Substitutions in a minibinder against a Rhodobacterales helix-turn-helix protein

The target is a helix-turn-helix domain-containing protein from Rhodobacterales, possibly a single domain of it.

Target sequence: MIADDYRSEQCSLMSLKPDSLLPPDVWQAMRKEAVGHRLALLRRAIGKTPSEMADSLGIERTYWSRFEKGRQGLSDSVAALLTVRYGVTLDFIMLGKWDKLPLDLAEKMRALPPE

Starting minibinder sequence: MSLAFMKKIVKKLIKKASPKNRKKARAFLKELEKVEENNEADEEVDMKLWLRFWKLIQAVFDEDDD

The predicted pose of the binder on its target:
Amino acid sequence: MIADDYRSEQCSLMSLKPDSLLPPDVWQAMRKEAVGHRLALLRRAIGKTPSEMADSLGIERTYWSRFEKGRQGLSDSVAALLTVRYGVTLDFIMLGKWDKLPLDLAEKMRALPPE
Amino acid sequence: MSLAFMKKIVKKLIKKASPKNRKKARAFLKELEKVEENNEADEEVDMKLWLRFWKLIQAVFDEDDD
């Protein structure tokens, strides 16, 4: 749990423990929209258009765009392929955790201009 | 992701899910507990376990679209 600086009067979630809990940001990170945003970041770092990305993965050209926009959940087979092909981690794609990314990939993604 | 961390996520998922997906989440939690009997709680989960977890998460989030 986060430290209890936020006292009960200003925060309704005072009972949570610091490091053993799943904060709301973890839950939000797993939403299709958040996953899609990170997929767009990955694609841009690789240097591909959405259509090129779909072609490289052998999926229908419209599916990658749908994943990026959160219109469709990323399938387990495509998630596995991304990890094998590009070295990205499931922790990054699904939780937004940068810890185990290959250094080159992480640097490329951090260098991208904001949208 | 550690086995202990994944278990915590699954427990929260159970609270959000419909009865159908809650049953799936509880079954998956039991599998995690069985894996935990043979492994350290802080060990990294393998890809197969990660992908099964991911499938469960997507099923829960898809029902929220109803």
């Amino acid at each position: 749990m986060i430290a209890d600086d936020y006292r009960s009067e200003q925060c309704s979630l005072m009972s949570l423990k610091p490091d053993s809990l799943l904060p709301p940001d973890v839950w939000q990170a797993m939403r299709k929209e958040a996953v899609g945003h990170r997929l767009a970041l990955l694609r841009r770092a690789i240097g591909k258009t959405p259509s090129e990305m779909a072609d490289s993965l052998g999926i229908e050209r419209t599916y990658w765009s749908r994943f990026e926009k959160g219109r469709q959940g990323l399938s387990d087979s495509v998630a596995a392929l991304l990890t094998v092909r590009y070295g990205v981690t499931l922790d990054f794609i699904m939780l937004g955790k940068w810890d185990k990314l290959p250094l080159d990939l992480a640097e490329k993604m951090r260098a991208l201009p904001p949208e | 992701m550690s086995l202990a961390f994944m278990k915590k996520i699954v427990k929260k998922l159970i609270k959000k899910a419909s009865p159908k997906n809650r049953k799936k989440a509880r079954a998956f939690l039991k599998e995690l507990e069985k894996v935990e009997e043979n492994n350290e709680a802080d060990e990294e989960v393998d890809m197969k376990l990660w992908l099964r977890f991911w499938k469960l998460i997507q099923a829960v989030f898809d029902e929220d679209d109803d």

All structures and effects on binding are computed estimates, not measurements.

Round 1 introduces Met47→Lys in the binder's third helix, which is predicted to stabilize the complex. The methionine only grazes the target's Ala80, Thr83 and Leu90, whereas the lysine forms a hydrogen bond to Thr83. A polar tip probably makes better use of this position than a loosely packed hydrophobic one. The Lys47 design becomes the reference, the running best against which substitutions are compared.

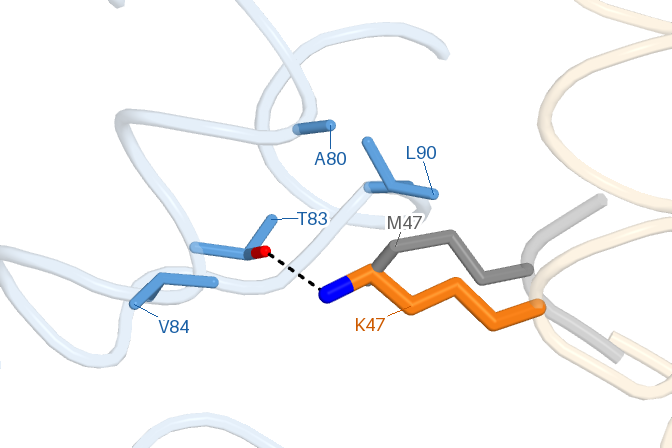
Met47→Lys near the target's Ala80, Thr83, Val84 and Leu90, with the old side chain gray, the new one orange and target residues blue. These views use one predicted model apiece and draw its polar contacts as dashes; the text goes by what most predictions agree on, which may be fewer bonds.

In round 2, Trp50→Tyr, on the same helix, is superior by the score. The tryptophan packs against the target's Leu90, Asp91, Met94 and Leu95 and donates a hydrogen bond to Asp91. Tyrosine keeps that bond and the packing on Leu90 and Asp91, but gives up Met94 and Leu95. The contacts alone do not explain the gain, although the smaller ring may present its donor to the carboxylate more comfortably. Tyr50 is carried forward.

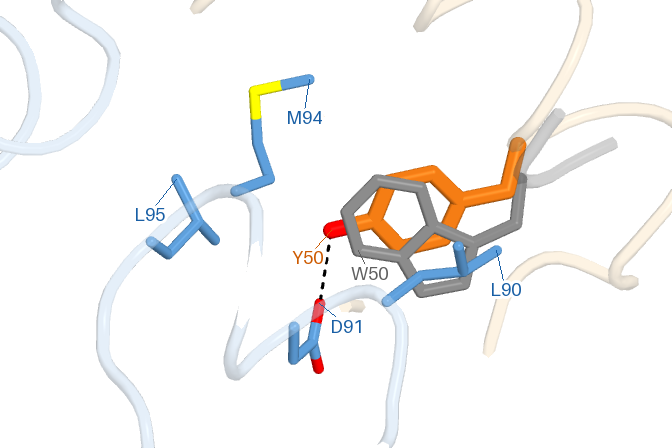
Trp50→Tyr with the target's Leu90, Asp91, Met94 and Leu95.

Round 3 tests Trp54→Phe, one helical turn further on, and the prediction is a less stable complex. The tryptophan lies against the target's Leu74, Asp76, Ala79, Leu90, Ile93 and Met94, and hydrogen-bonds to the Leu74 backbone. Phenylalanine retains most of the packing and adds Ser75, but it has no donor for the bond and no longer reaches Leu90. Both losses may contribute, and Trp54 stays.

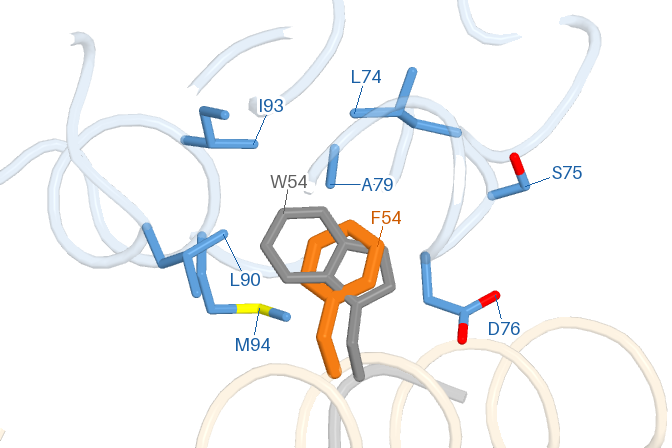
Trp54→Phe among the target's Leu74, Ser75, Asp76, Ala79, Leu90, Ile93 and Met94.

Phe61→Ile, near the end of the third helix, is inferior by the score in round 4. The phenylalanine ring spans the target's Trp27, Met30 and Arg31, while isoleucine touches only Met30. The shorter, branched side chain seems unable to cover this patch. The binder's Phe53 gains contact with the target's Met94, but the substitution is not kept.

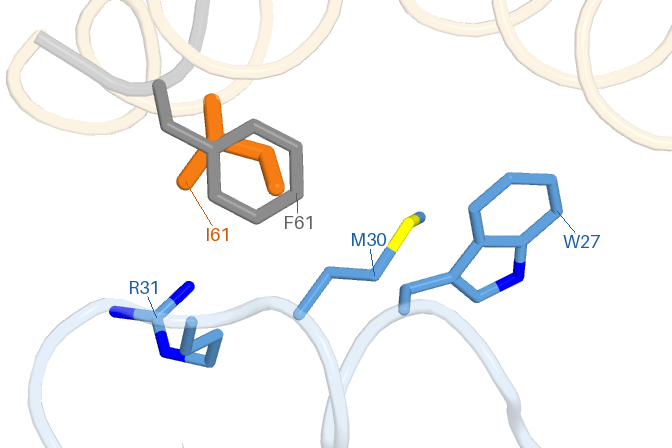
Phe61→Ile beside the target's Trp27, Met30 and Arg31.

Round 5 makes Lys16→Ala in the binder's first helix and leaves predicted stability about the same. Alanine still packs against the target's Trp27, as the lysine does, and the contact between the binder's Phe53 and the target's Met94 appears again. The long chain and its charge therefore seem dispensable here. With no gain, the reference keeps Lys16.

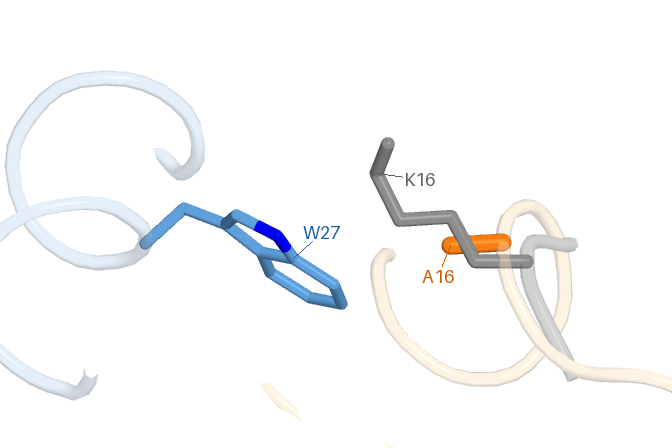
Lys16→Ala next to the target's Trp27.

For Phe5→Ser, early in the first helix, round 6 finds essentially no change in the score. Phenylalanine contacts the target's Leu22 and Val26, and serine only Leu22. The binder also shifts on the target, so that its Lys12 leaves Trp27 and its Phe53 meets Met94. This rearrangement may offset the loss of the ring, which makes the role of the side chain itself hard to judge. Phe5 is retained.

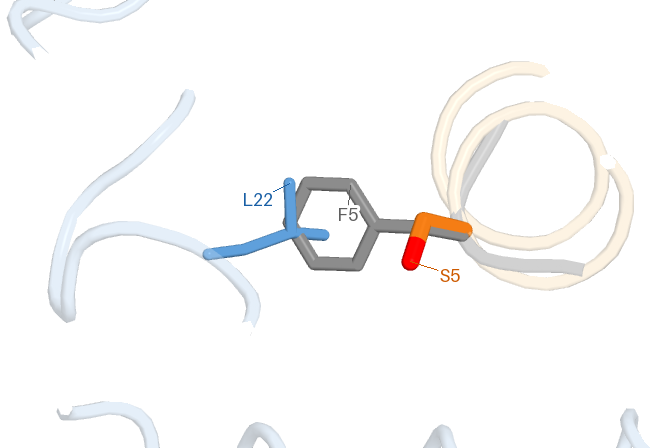
Phe5→Ser near the target's Leu22, with the old binder laid onto the new pose.

Leu51→Arg, in the third helix, is predicted in round 7 to destabilize the complex severely. Leucine fits against the target's Asp76, Ala80 and Leu90. With arginine, the binder cannot be placed reliably, so there are no new contacts to interpret. Although Asp76 offers an opposite charge, a long, charged side chain is probably a poor match for the nonpolar surface of Ala80 and Leu90. Leu51 remains.

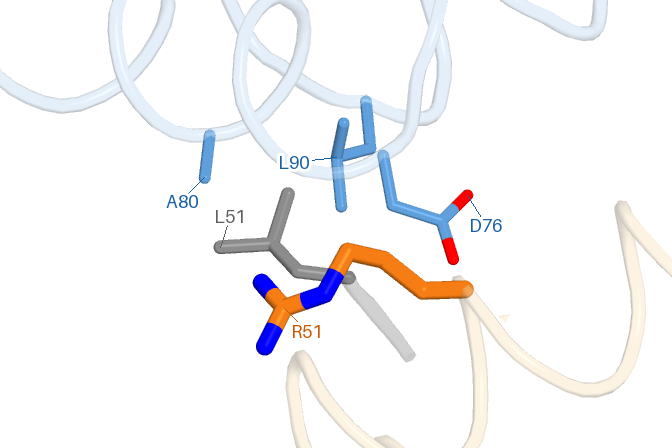
Leu51→Arg with the target's Asp76, Ala80 and Leu90.

Round 8 examines Phe61→Met, which is about level with the reference by the score. Methionine loses the ring's contact with the target's Arg31 but keeps both Trp27 and Met30. Set beside the isoleucine result, this suggests that the position needs enough hydrophobic reach to bridge those two residues, and that an aromatic ring is optional. The reference is unchanged.

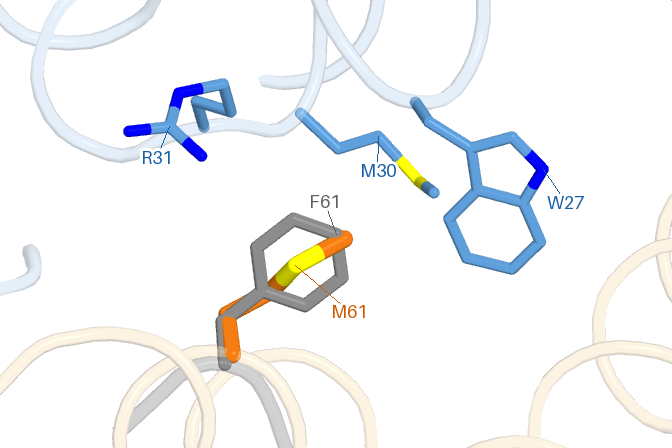
Phe61→Met beside the target's Trp27, Met30 and Arg31.

In round 9, Leu13→Met in the first helix has little predicted effect on stability. Both side chains pack against the target's Trp27. Their similar size and nonpolar character presumably let either cover the indole ring, and the reference keeps leucine.

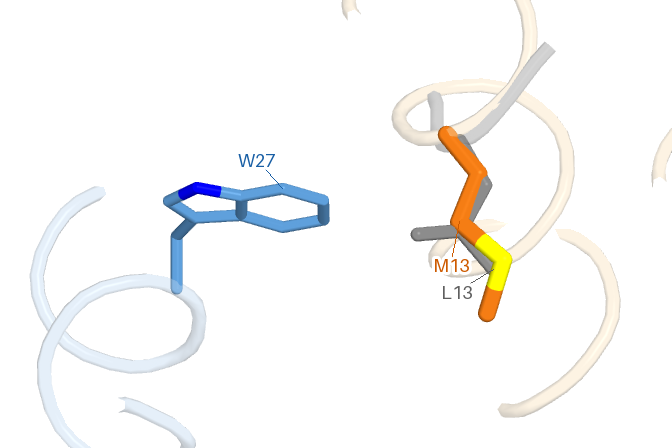
Leu13→Met next to the target's Trp27.

Round 10 introduces Trp54→Tyr, and the variant is inferior by the score. Tyrosine preserves the hydrogen bond to the backbone of the target's Leu74 and still packs on Leu74, Asp76 and Met94, but it loses Ala79, Leu90 and Ile93. The bond alone is thus not enough. Phenylalanine and tyrosine each reproduce only part of what tryptophan does, which suggests that the site favors the broad indole together with its donor. Trp54 is kept.

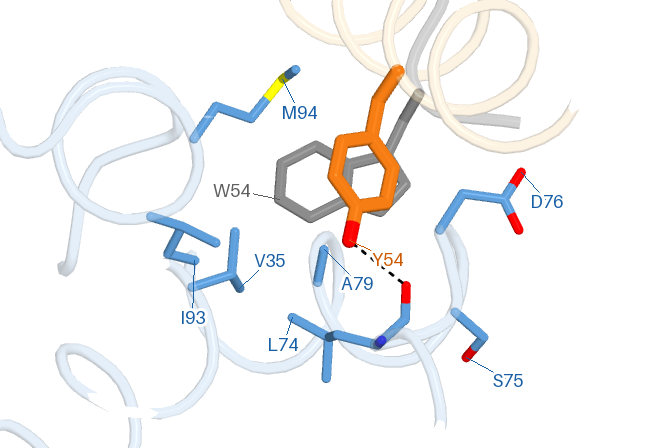
Trp54→Tyr among the target's Val35, Leu74, Ser75, Asp76, Ala79, Ile93 and Met94.

With Lys55→Arg in round 11, the complex is predicted to be about as stable as before. In the reference, this third-helix lysine makes only marginal contact with the target's Asp76, whereas arginine forms a salt bridge with it. The ion pair brings no evident benefit, perhaps because water competes for both charges. Lys55 stays in place.

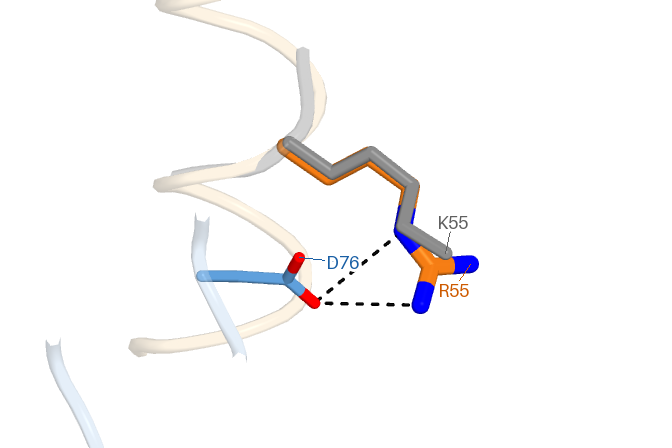
Lys55→Arg with the target's Asp76.

Tyr50→His, in round 12, is far inferior by the score. Tyrosine packs on the target's Leu90 and Asp91 and hydrogen-bonds to Asp91, while the histidine variant yields no dependable binding arrangement. Histidine can also donate a hydrogen bond, but its smaller, more polar ring may be unable to reach the carboxylate while covering Leu90. The substitution is discarded.

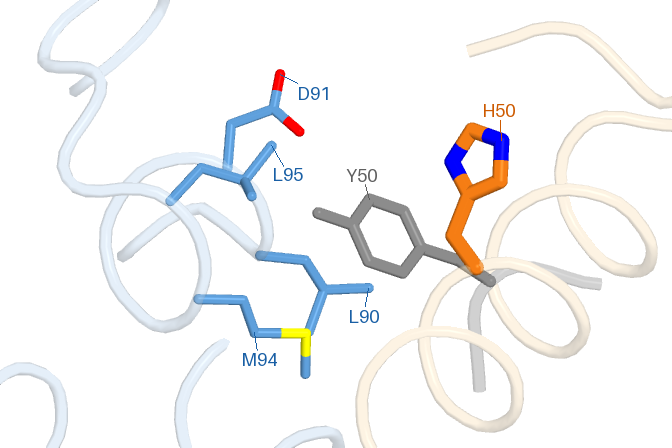
Tyr50→His with the target's Leu90, Asp91, Met94 and Leu95.

Round 13 makes Ile57→Val in the third helix, a change predicted to stabilize the complex. Valine is smaller by a methylene group and packs against the same target residues, Met30 and Met94. The binder's Phe53 also comes into contact with Met94, so the reduced bulk may let the helix settle more closely. That contact also appears in rounds 4, 5 and 6 without any gain, however, and cannot by itself explain the result. Val57 joins Lys47 and Tyr50 in the reference.

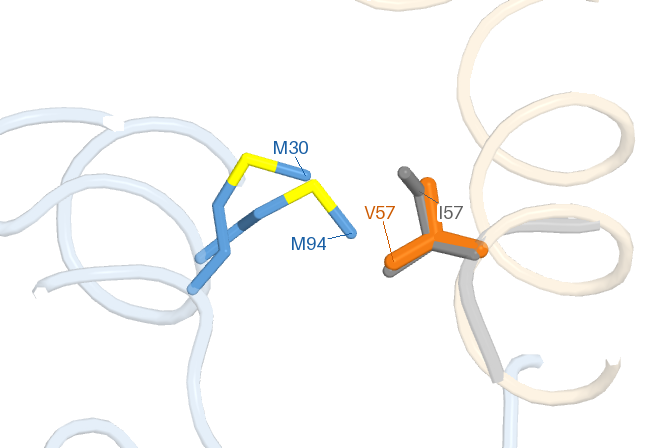
Ile57→Val with the target's Met30 and Met94.

In round 14, Tyr50→Lys is predicted to destabilize the complex. Lysine keeps contact with the target's Leu90 and replaces the hydrogen bond to Asp91 with a salt bridge. Nearby, the binder's Trp54 loses its packing on the target's Leu74, Ala79 and Leu90 and touches Val35 instead, while the binder's Gln58 gains a hydrogen bond to the Leu74 backbone. A large ring at position 50 may therefore help to seat Trp54, a role that charge pairing does not replace. Tyr50 is retained.

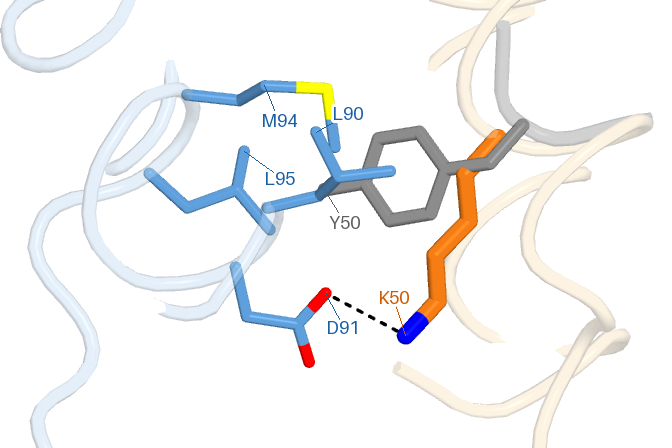
Tyr50→Lys with the target's Leu90, Asp91, Met94 and Leu95.

Round 15 tests Ile9→Asn in the first helix, with an inferior result by the score. Isoleucine packs against the target's Leu22 and Met30, whereas asparagine merely brushes Val26 and Met30. The polar amide probably sacrifices hydrophobic contact without finding a hydrogen-bond partner on this surface. Ile9 stays.

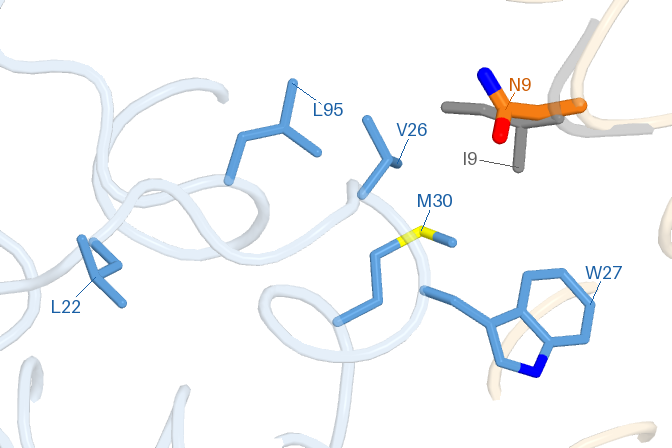
Ile9→Asn near the target's Leu22, Val26, Trp27, Met30 and Leu95.

Round 16 applies Phe61→Ile to the reference that now contains Val57, and it is again predicted to destabilize the complex. Of the ring's target partners, Trp27, Met30 and Arg31, isoleucine this time keeps only Trp27. The binder's Asp62 gains a salt bridge to the target's Lys32, while its Asp65 comes close to the like-charged Glu33. In neither background does isoleucine bridge Trp27 and Met30, which supports the view that reach matters here. Phe61 is kept.

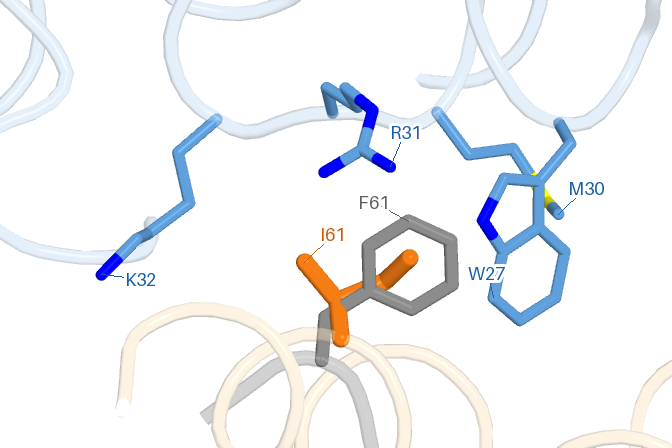
Phe61→Ile beside the target's Trp27, Met30, Arg31 and Lys32.

The best design overall is the reference from round 13, carrying Met47→Lys, Trp50→Tyr and Ile57→Val. It is far superior to the starting design by the score, and its interface is predicted with confidence.

Final minibinder sequence: MSLAFMKKIVKKLIKKASPKNRKKARAFLKELEKVEENNEADEEVDKKLYLRFWKLVQAVFDEDDD

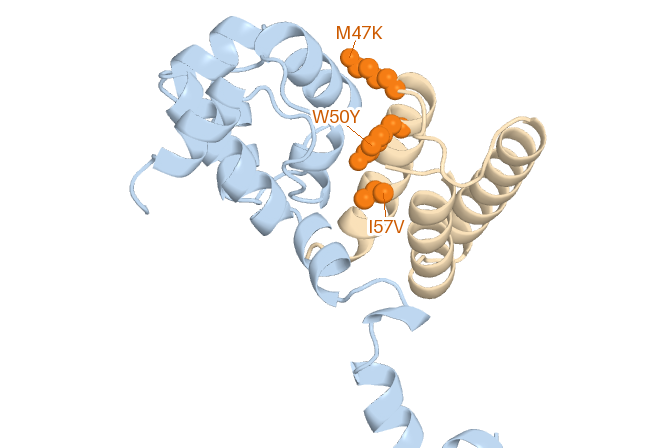
The whole final complex, with the target pale blue, the binder pale orange and the side chains that differ from the start shown as orange spheres.

For this target, the predictions favor an interface carried mainly by the binder's third helix. Position 54 prefers tryptophan, which combines broad hydrophobic packing with a hydrogen bond to the backbone of the target's Leu74. Position 50 does best with tyrosine, a large ring that covers the target's Leu90 and donates to Asp91. Leucine suits position 51, the compact valine suits position 57 against the target's Met30 and Met94, and lysine at position 47 supplies a polar partner for the target's Thr83. Position 61 calls for a hydrophobic side chain that spans the target's Trp27 and Met30, such as phenylalanine or methionine.

In the first helix, the predictions favor a nonpolar residue at position 9, while positions 5, 13 and 16 tolerate the substitutions tested. They argue most strongly against arginine at 51 and histidine at 50, and also against lysine at 50, smaller rings at 54, isoleucine at 61 and asparagine at 9. New salt bridges to the target's Asp76 or Asp91 bring no predicted gain in these variants, so preserving hydrophobic fit and well-placed hydrogen bonds appears to matter more than adding charge pairs.